Nanobody design against a nitroreductase

A loop tryptophan marked the binding site on the target, a nitroreductase from the Terrabacteria group. It lay just beyond a strand bearing a glutamate, near an acidic loop. All structures and binding effects described here were predicted by computation, not measured in a laboratory.

Target sequence: MQEEVQHLAGEDFCYLTTTGRRSGKAHTIEIWFALNDTTLYLLSGGRDRADWVKNIHQQPAVQVRLGPTTYMGRARILARGTEDELARQIVFAKYAARSTDDLTEWSRASLAVAIDLLNEVK

Starting nanobody, the initial lead: EVQLVESGGGVVQPGGSLRLSCAASGFKSNRGQMYWYRQAAGIERELIASISSSGLAFYVDSVKGRFTISRDNSENTMYLQMNSLRAEDTGLYYCAKRQFKAADVDANDGSYYYWGQGTLVTVSS

Computed backbone of the complex, before any changes:
């Protein structure tokens, strides 16, 4: 798994599927990500107001599609600390090289979320 | 000004081939996912293929093995090679793309995308 996931670290987007906290239905977003080992890091500019963040707070089991492959995952909303700082740093580094926008304030102000990738969904 | 312009549509017999092009201009970045959709009469617009900046392709089952999506980032152009065409492939073919920016986007909401005008493909004997 780790070797296969690393081949996808360069992709611009992942597709995160959460469970709607009211409807129970799947909700999929296209979002920037950075990978460290088998953990994905995402930043939410809307922080805990974003629907996907509210959904993972209620149900942390998620699915993530990277390229053609879908993985089960477990989401963790990060508190202030070392992992939170790493998440901001690696997402910023990846997209500062790809975007013409100034991402400094966005990366500092966003809420960081980690997703531990588990098994590939068959 | 952001524009997507499709070309290459036409009339072809069943079993034939066509190559569609989509020229993108005015985007802030050549990065980001690009998409081909089609719309047959009386049906909602449906995704048929997409391609990432690195060239990683996705196809729906109905076109897999017959259609090939490709992309030239230096020309900001996407292509769709359509082989073994069938009558049910008849429709208006659209390309789509959105600006490359820090945002979470509902993957099923097409209102976040820029759309071309479409190019008509007719498969008839």
């Amino acid at each position: 798994m780790q070797e296969e996931v690393q081949h996808l670290a360069g992709e611009d987007f992942c597709y995160l599927t959460t469970t709607g906290r009211r409807s129970g239905k799947a909700h999929t977003i296209e979002i920037w990500f950075a990978l460290n080992d088998t953990t994905l890091y995402l930043l939410s500019g809307g922080r805990d107001r974003a629907d996907w963040v509210k959904n993972i707070h209620q149900q942390p089991a998620v699915q993530v599609r990277l390229g053609p492959t879908t993985y089960m995952g477990r989401a963790r909303i990060l508190a202030r600390g070392t992992e939170d700082e790493l998440a901001r740093q690696i997402v910023f580094a990846k997209y500062a090289a790809r975007s013409t926008d100034d991402l400094t304030e966005w990366s500092r102000a966003s809420l960081a979320v980690a997703i531990d990738l588990l098994n590939e969904v068959k | 000004e952001v524009q997507l312009v499709e070309s290459g549509g036409g009339v072809v017999q069943p079993g034939g081939s066509l190559r569609l092009s989509c020229a993108a201009s005015g985007f802030k970045s050549n990065r980001g996912q690009m998409y081909w959709y089609r719309q047959a009469a009386g049906i909602e617009r449906e995704l048929i293929a997409s391609i990432s900046s690195s060239g990683l392709a996705f196809y729906v089952d109905s076109v897999k093995g017959r259609f090939t999506i490709s992309r030239d980032n230096s020309e900001n152009t996407m292509y769709l090679q359509m082989n073994s065409l069938r009558a049910e492939d008849t429709g208006l073919y659209y390309c789509a793309k959105r600006q490359f920016k820090a945002a979470d986007v509902d993957a099923n909401d097409g209102s976040y995308y820029y759309w071309g005008q479409g190019t008509l493909v007719t498969v008839s004997s």

Round 1. The mutations Arg31→Asn + Leu56→Tyr replaced a CDR1 arginine that paired with target Asp12 near target Arg98, and a CDR2 leucine resting against target Glu11, Gly67 and Pro68. Predicted binding held, and the lead was unchanged. Binder Tyr56 also reached target Leu8, while Asp12 was only grazed by binder Asn31 and lost its hydrogen bond to binder Ser53. Relief of repulsion between the arginines may have offset these losses.

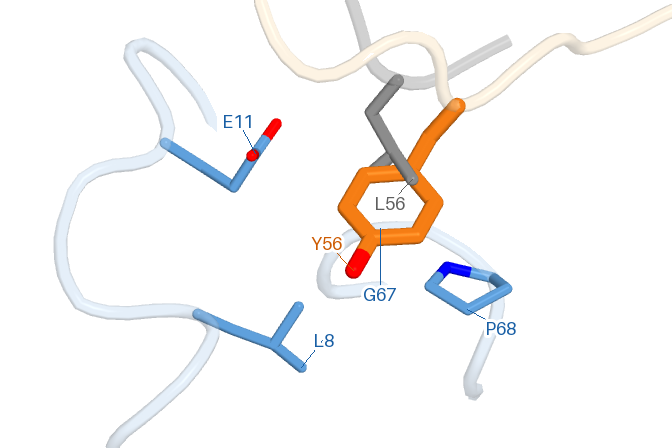
Leu56→Tyr, with the old side chain gray, the new one orange, and target Leu8, Glu11, Gly67 and Pro68 blue. In every panel, a dashed line is a polar contact in that particular model; only those that persist from model to model count as bonds in the text.

Round 2. Leu56→Arg put a charge where leucine had met target Glu11, Gly67 and Pro68. This binder was predicted to underperform the current lead. The arginine touched target Leu8 and formed a salt bridge with Glu11 but left Gly67 and Pro68, suggesting that covering that loop mattered more than the charge pair.

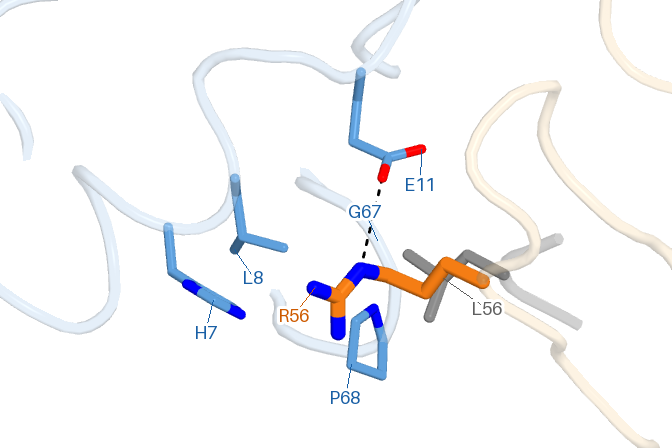
Leu56→Arg beside target Leu8, Glu11, Gly67 and Pro68.

Round 3. Leu56→Tyr alone replaced the same leucine over target Glu11, Gly67 and Pro68. The variant's modelled binding paralleled the current lead's, and it was not adopted. Tyrosine kept those contacts and added target Leu8. Elsewhere, a new hydrogen bond from binder Gly32 to target Asp12 may have balanced one lost between binder Asp104 and target Trp52.

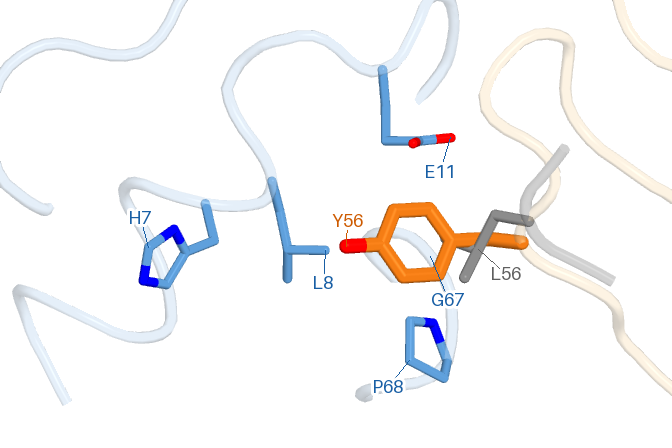
Leu56→Tyr beside target Leu8, Glu11, Gly67 and Pro68.

Round 4. Ala102→Leu enlarged a CDR3 residue nestled against target Trp32 and Trp106. The computed verdict was a loss. Leucine only brushed Trp32 and no longer met Trp106, so the space probably suited a small side chain.

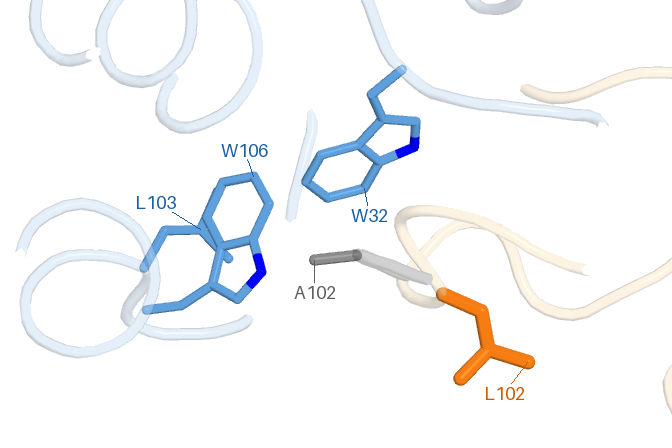
Ala102→Leu beside target Trp32, Leu103 and Trp106.

Round 5. Arg98→Ile removed the binder's CDR3 salt bridge to target Glu30. The variant was predicted to bind far less strongly than the current lead. It could not be placed reliably on the target, so the lost charge pair was a plausible cause without a structure to support it.

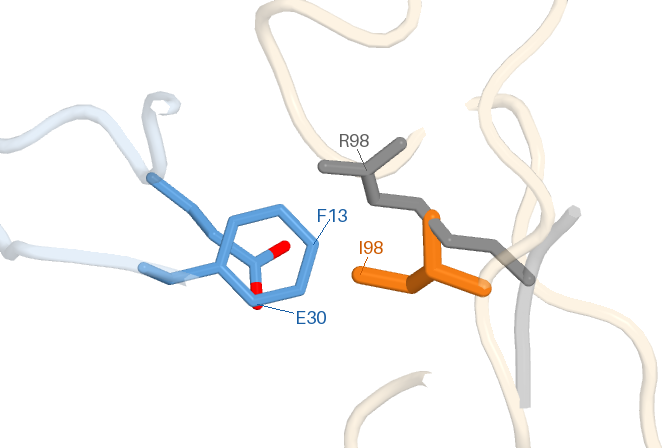
Arg98→Ile, laid onto the earlier design's pose, beside target Phe13 and Glu30.

Round 6. Lys28→Asn replaced a CDR1 lysine paired with target Asp101. Binding was expected to hold, and the lead stayed. Asparagine found no lasting partner, suggesting that this salt bridge had contributed little.

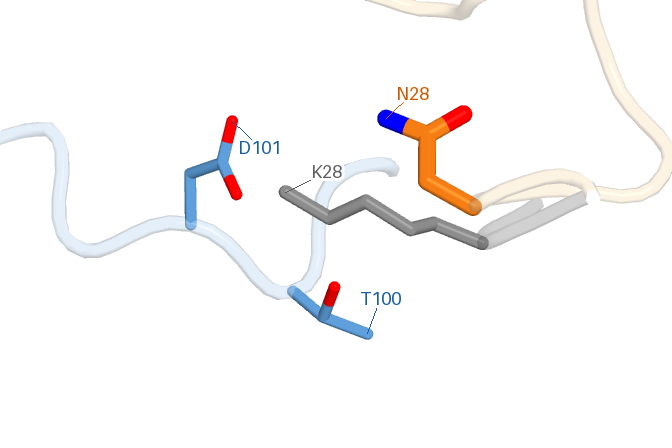
Lys28→Asn beside target Thr100 and Asp101.

Round 7. Arg98→Ile + Asp106→His changed the partner of target Glu30 and a CDR3 aspartate that skimmed target His27, Thr28 and Ile29. This binder fell far below the current lead in predicted binding. The isoleucine met target Phe13 and the histidine target Trp32, but the salt bridge vanished and binder Asp104 left target Ile31 and Trp52. CDR3 had apparently shifted, and histidine did not rescue the arginine's loss.

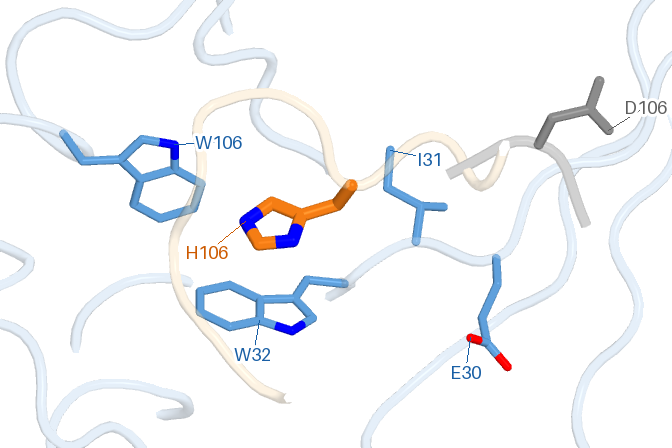
Asp106→His, with the old binder laid onto the new pose, beside target Glu30, Ile31, Trp32 and Trp106.

Round 8. Ser54→Arg replaced a CDR2 serine hydrogen-bonded to target Glu11. The variant outperformed the current lead in modelled binding and took its place. Arginine formed a salt bridge with Glu11, lay against target Gly10 and hydrogen-bonded to the backbone of target His7. A long, positive side chain probably suited this acidic loop. Elsewhere, binder Tyr35 gained a hydrogen bond to target Tyr15, binder Phe58 met target Arg65, and binder Lys101 paired with target Asp101.

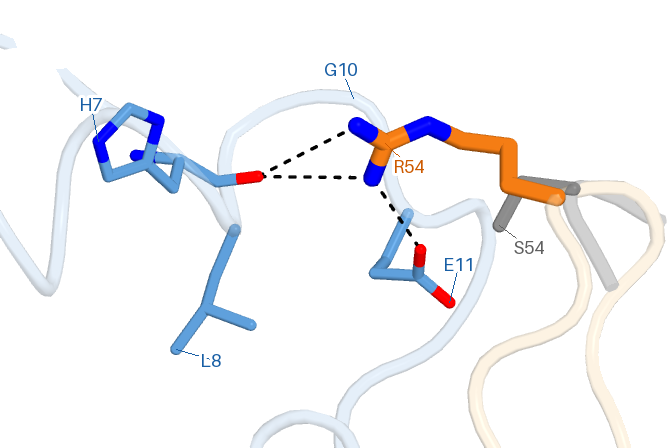
Ser54→Arg beside target His7, Leu8, Gly10 and Glu11.

Round 9. Ala103→Pro altered a CDR3 residue in slight contact with target Glu30 and Ile31. The prediction was a loss. Proline pressed against target Ile31, Trp32 and Trp106, but binder Tyr35, Lys101 and Asp104 lost their links to target Tyr15, Asp101 and Ile31, respectively. Its rigid ring may have gained local contact at the expense of the wider fit.

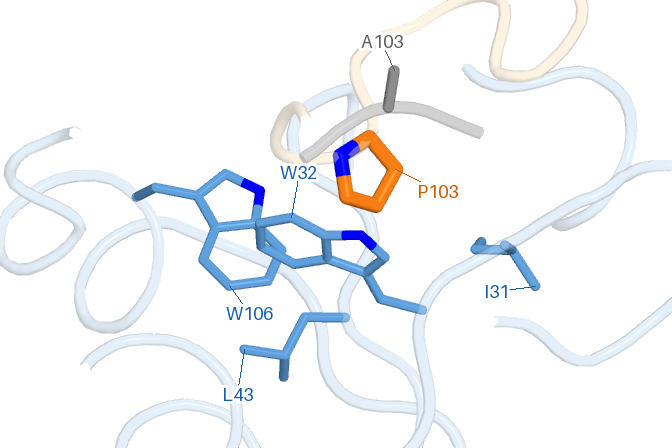
Ala103→Pro beside target Ile31, Trp32, Leu43 and Trp106.

Round 10. Phe58→Tyr + Ala103→Pro changed the CDR2 ring lying against target Arg65 and the alanine near target Glu30 and Ile31. The variant was expected to bind less strongly than the current lead. Tyrosine kept the Arg65 contact, and proline added a backbone hydrogen bond with target Gly45. The losses of round 9 recurred, plausibly because of the proline.

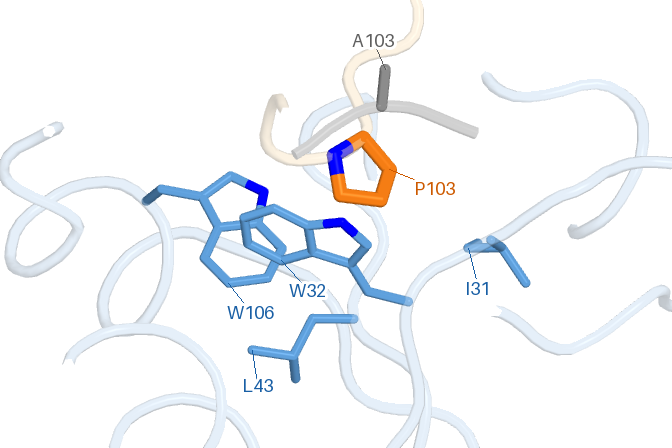
Ala103→Pro beside target Ile31, Trp32, Leu43 and Trp106.

Round 11. Asp104→Lys reversed the charge of a CDR3 residue that touched target Ile31 and hydrogen-bonded to target Trp52. Computed binding worsened greatly. Lysine traded those contacts for a backbone bond with target Gly46, while binder Val105 and Ala107 lost their backbone bonds to target Glu30 and Thr28. Unable to accept tryptophan's hydrogen bond, lysine probably pulled CDR3 off the strand.

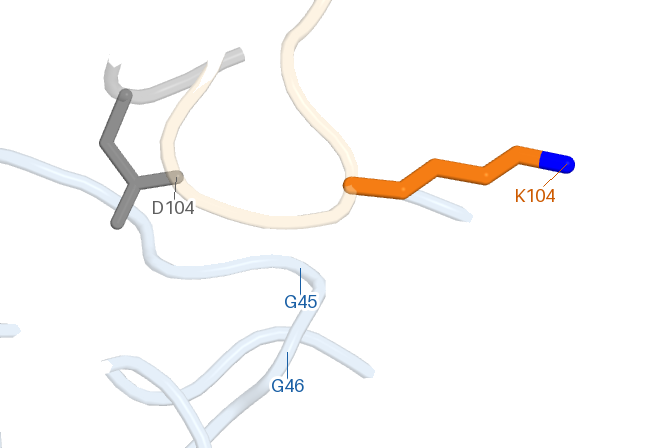
Asp104→Lys, with the old binder laid onto the new pose, beside target Gly45 and Gly46.

Round 12. Leu56→Phe put an aromatic ring where leucine covered target Glu11, Gly67 and Pro68. This binder was predicted to underperform the current lead. Phenylalanine touched the same residues that tyrosine had, and binder Tyr35 lost its bond to target Tyr15. The local contacts did not explain the decline.

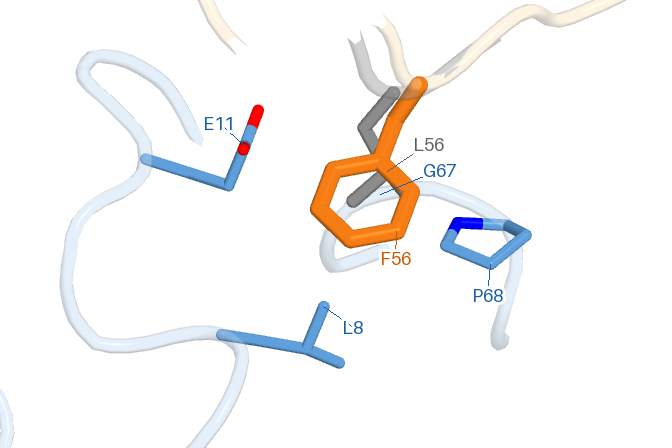
Leu56→Phe beside target Leu8, Glu11, Gly67 and Pro68.

Round 13. Val105→Ile enlarged a CDR3 residue whose backbone paired with that of target Glu30. The variant's modelled binding trailed the current lead's. The pairing survived, although binder Lys101 lost its salt bridge to target Asp101. Nothing at the mutated position accounted for the result.

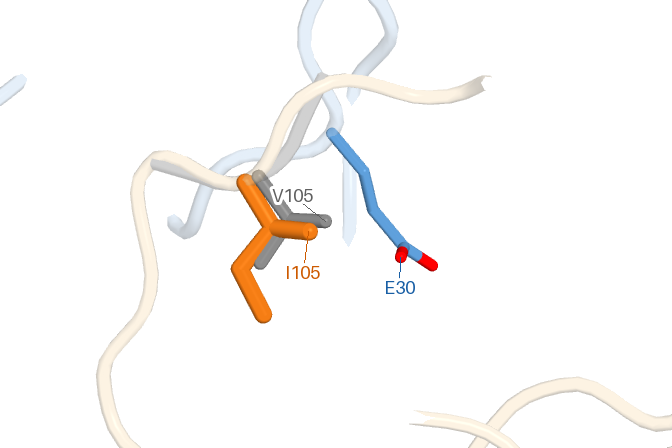
Val105→Ile beside target Glu30.

Round 14. Phe58→His replaced the ring resting on target Arg65. The computed verdict was a loss. Histidine still met Arg65, but binder Leu56 came away from target Gly67 and Pro68. The smaller, more polar ring may have supported its neighbour less well.

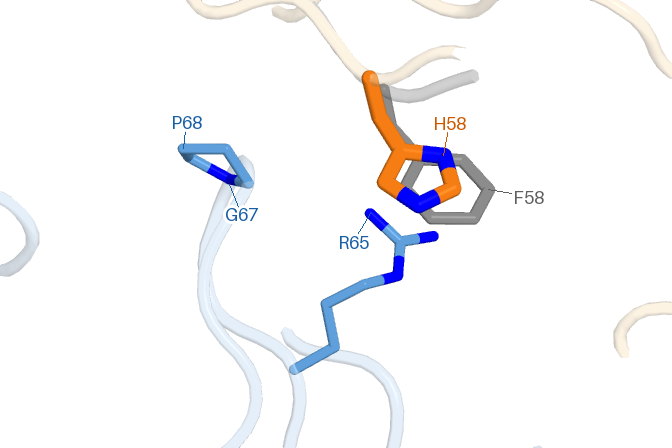
Phe58→His beside target Arg65, Gly67 and Pro68.

Round 15. Leu56→Tyr + Ala103→Pro changed the leucine over target Glu11, Gly67 and Pro68 and the alanine near target Glu30 and Ile31. The variant was predicted to bind far less strongly than the current lead. Tyrosine again added target Leu8, and proline reached target Trp32 and Trp106, but binder Arg98 no longer lay snugly against target Phe13 and Glu30. A distorted CDR3 may have outweighed the added contacts.

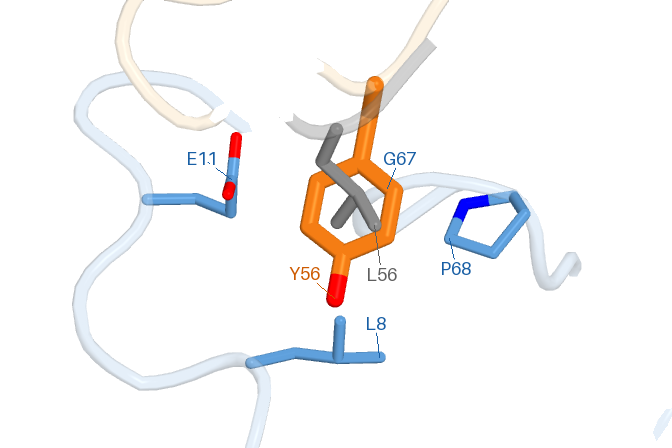
Leu56→Tyr beside target Leu8, Glu11, Gly67 and Pro68.

Round 16. Leu56→Tyr + Asp104→Glu changed the leucine over target Glu11, Gly67 and Pro68 and the aspartate against target Ile31 and Trp52. Predicted binding improved, and both mutations joined Arg54 in the current lead. Tyrosine added target Leu8, while glutamate kept the aspartate's contacts. Binder Gly32 gained a hydrogen bond to target Asp12, binder Arg98 bonded to the backbone of target Glu30, and binder Gln33 replaced Tyr35 as the partner of target Tyr15. The longer acid may have let CDR3 settle better, but it was never tested alone, so the gain belonged to the pair.

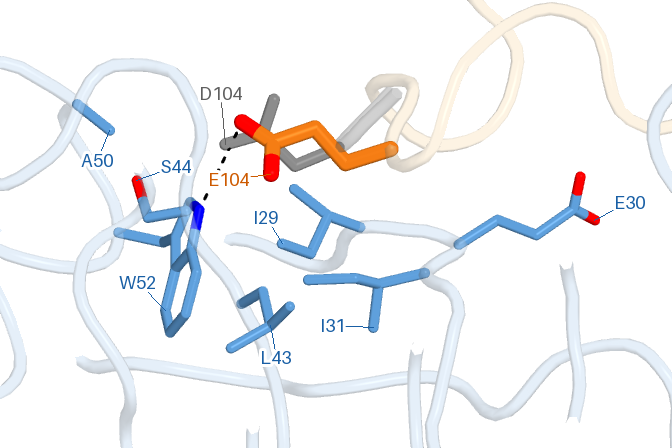
Asp104→Glu beside target Ile31, Leu43, Ser44 and Trp52.

Round 17. Gln33→Thr shortened a CDR1 residue that touched target Phe13 and hydrogen-bonded to target Tyr15. This binder was expected to underperform the current lead by a wide margin. Threonine kept the Phe13 contact but was probably too short to reach Tyr15, and binder Arg98 lost its bond to the backbone of target Glu30.

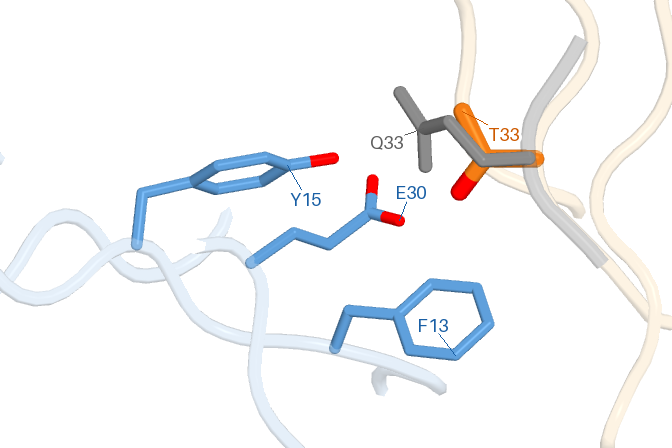
Gln33→Thr beside target Phe13, Tyr15 and Glu30.

Round 18. Ala103→Pro replaced an alanine that now lay against target Trp32 and Trp106 and shared a backbone hydrogen bond with Trp32. The variant's modelled binding fell far short of the current lead's. Proline preserved those contacts, but binder Phe100 left target Ser99 and exchanged its close fit against Trp32 for a backbone hydrogen bond. Stiffening the loop again seemed to disturb neighbouring residues.

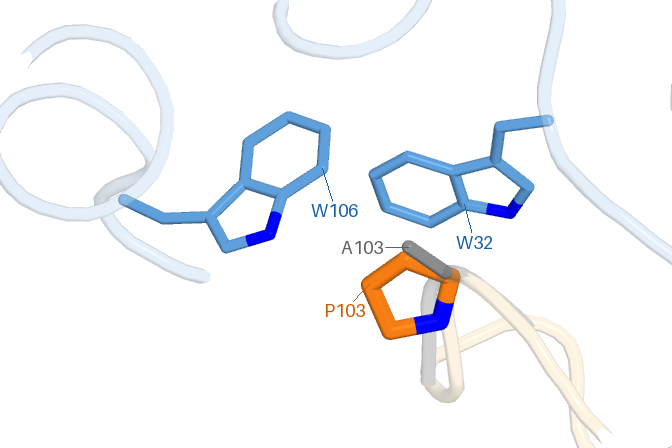
Ala103→Pro beside target Trp32 and Trp106.

The best design came from round 16, carried Ser54→Arg + Leu56→Tyr + Asp104→Glu, and was predicted to bind far better than the starting nanobody.

Final sequence: EVQLVESGGGVVQPGGSLRLSCAASGFKSNRGQMYWYRQAAGIERELIASISSRGYAFYVDSVKGRFTISRDNSENTMYLQMNSLRAEDTGLYYCAKRQFKAAEVDANDGSYYYWGQGTLVTVSS

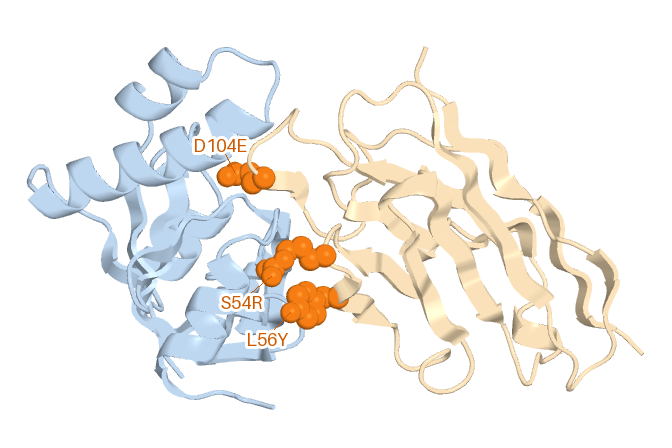
The final complex, with the target pale blue, the binder pale orange, and side chains that differ from the start as orange spheres.

The predictions favored a CDR3 running along the target strand, held by the backbones of binder residues 103, 105 and 107. They favored arginine at binder position 98 for target Glu30, an acid at 104 for target Trp52, alanines at 102 and 103 beside target Trp32, and valine over isoleucine at 105. Binder Phe100 sat among target Phe13, Trp32 and Tyr95 but was never varied.

In the other binder loops, the predictions favored glutamine at 33 for target Tyr15, arginine at 54 for target Glu11, and phenylalanine at 58 for target Arg65. Leucine or tyrosine served at 56, with tyrosine plus Glu104 faring best. They argued most strongly against binder Ile98, Lys104, Thr33 and Pro103, and also against Leu102, His58, and arginine or phenylalanine at 56. Added contacts generally brought no predicted benefit when the surrounding interface was disturbed.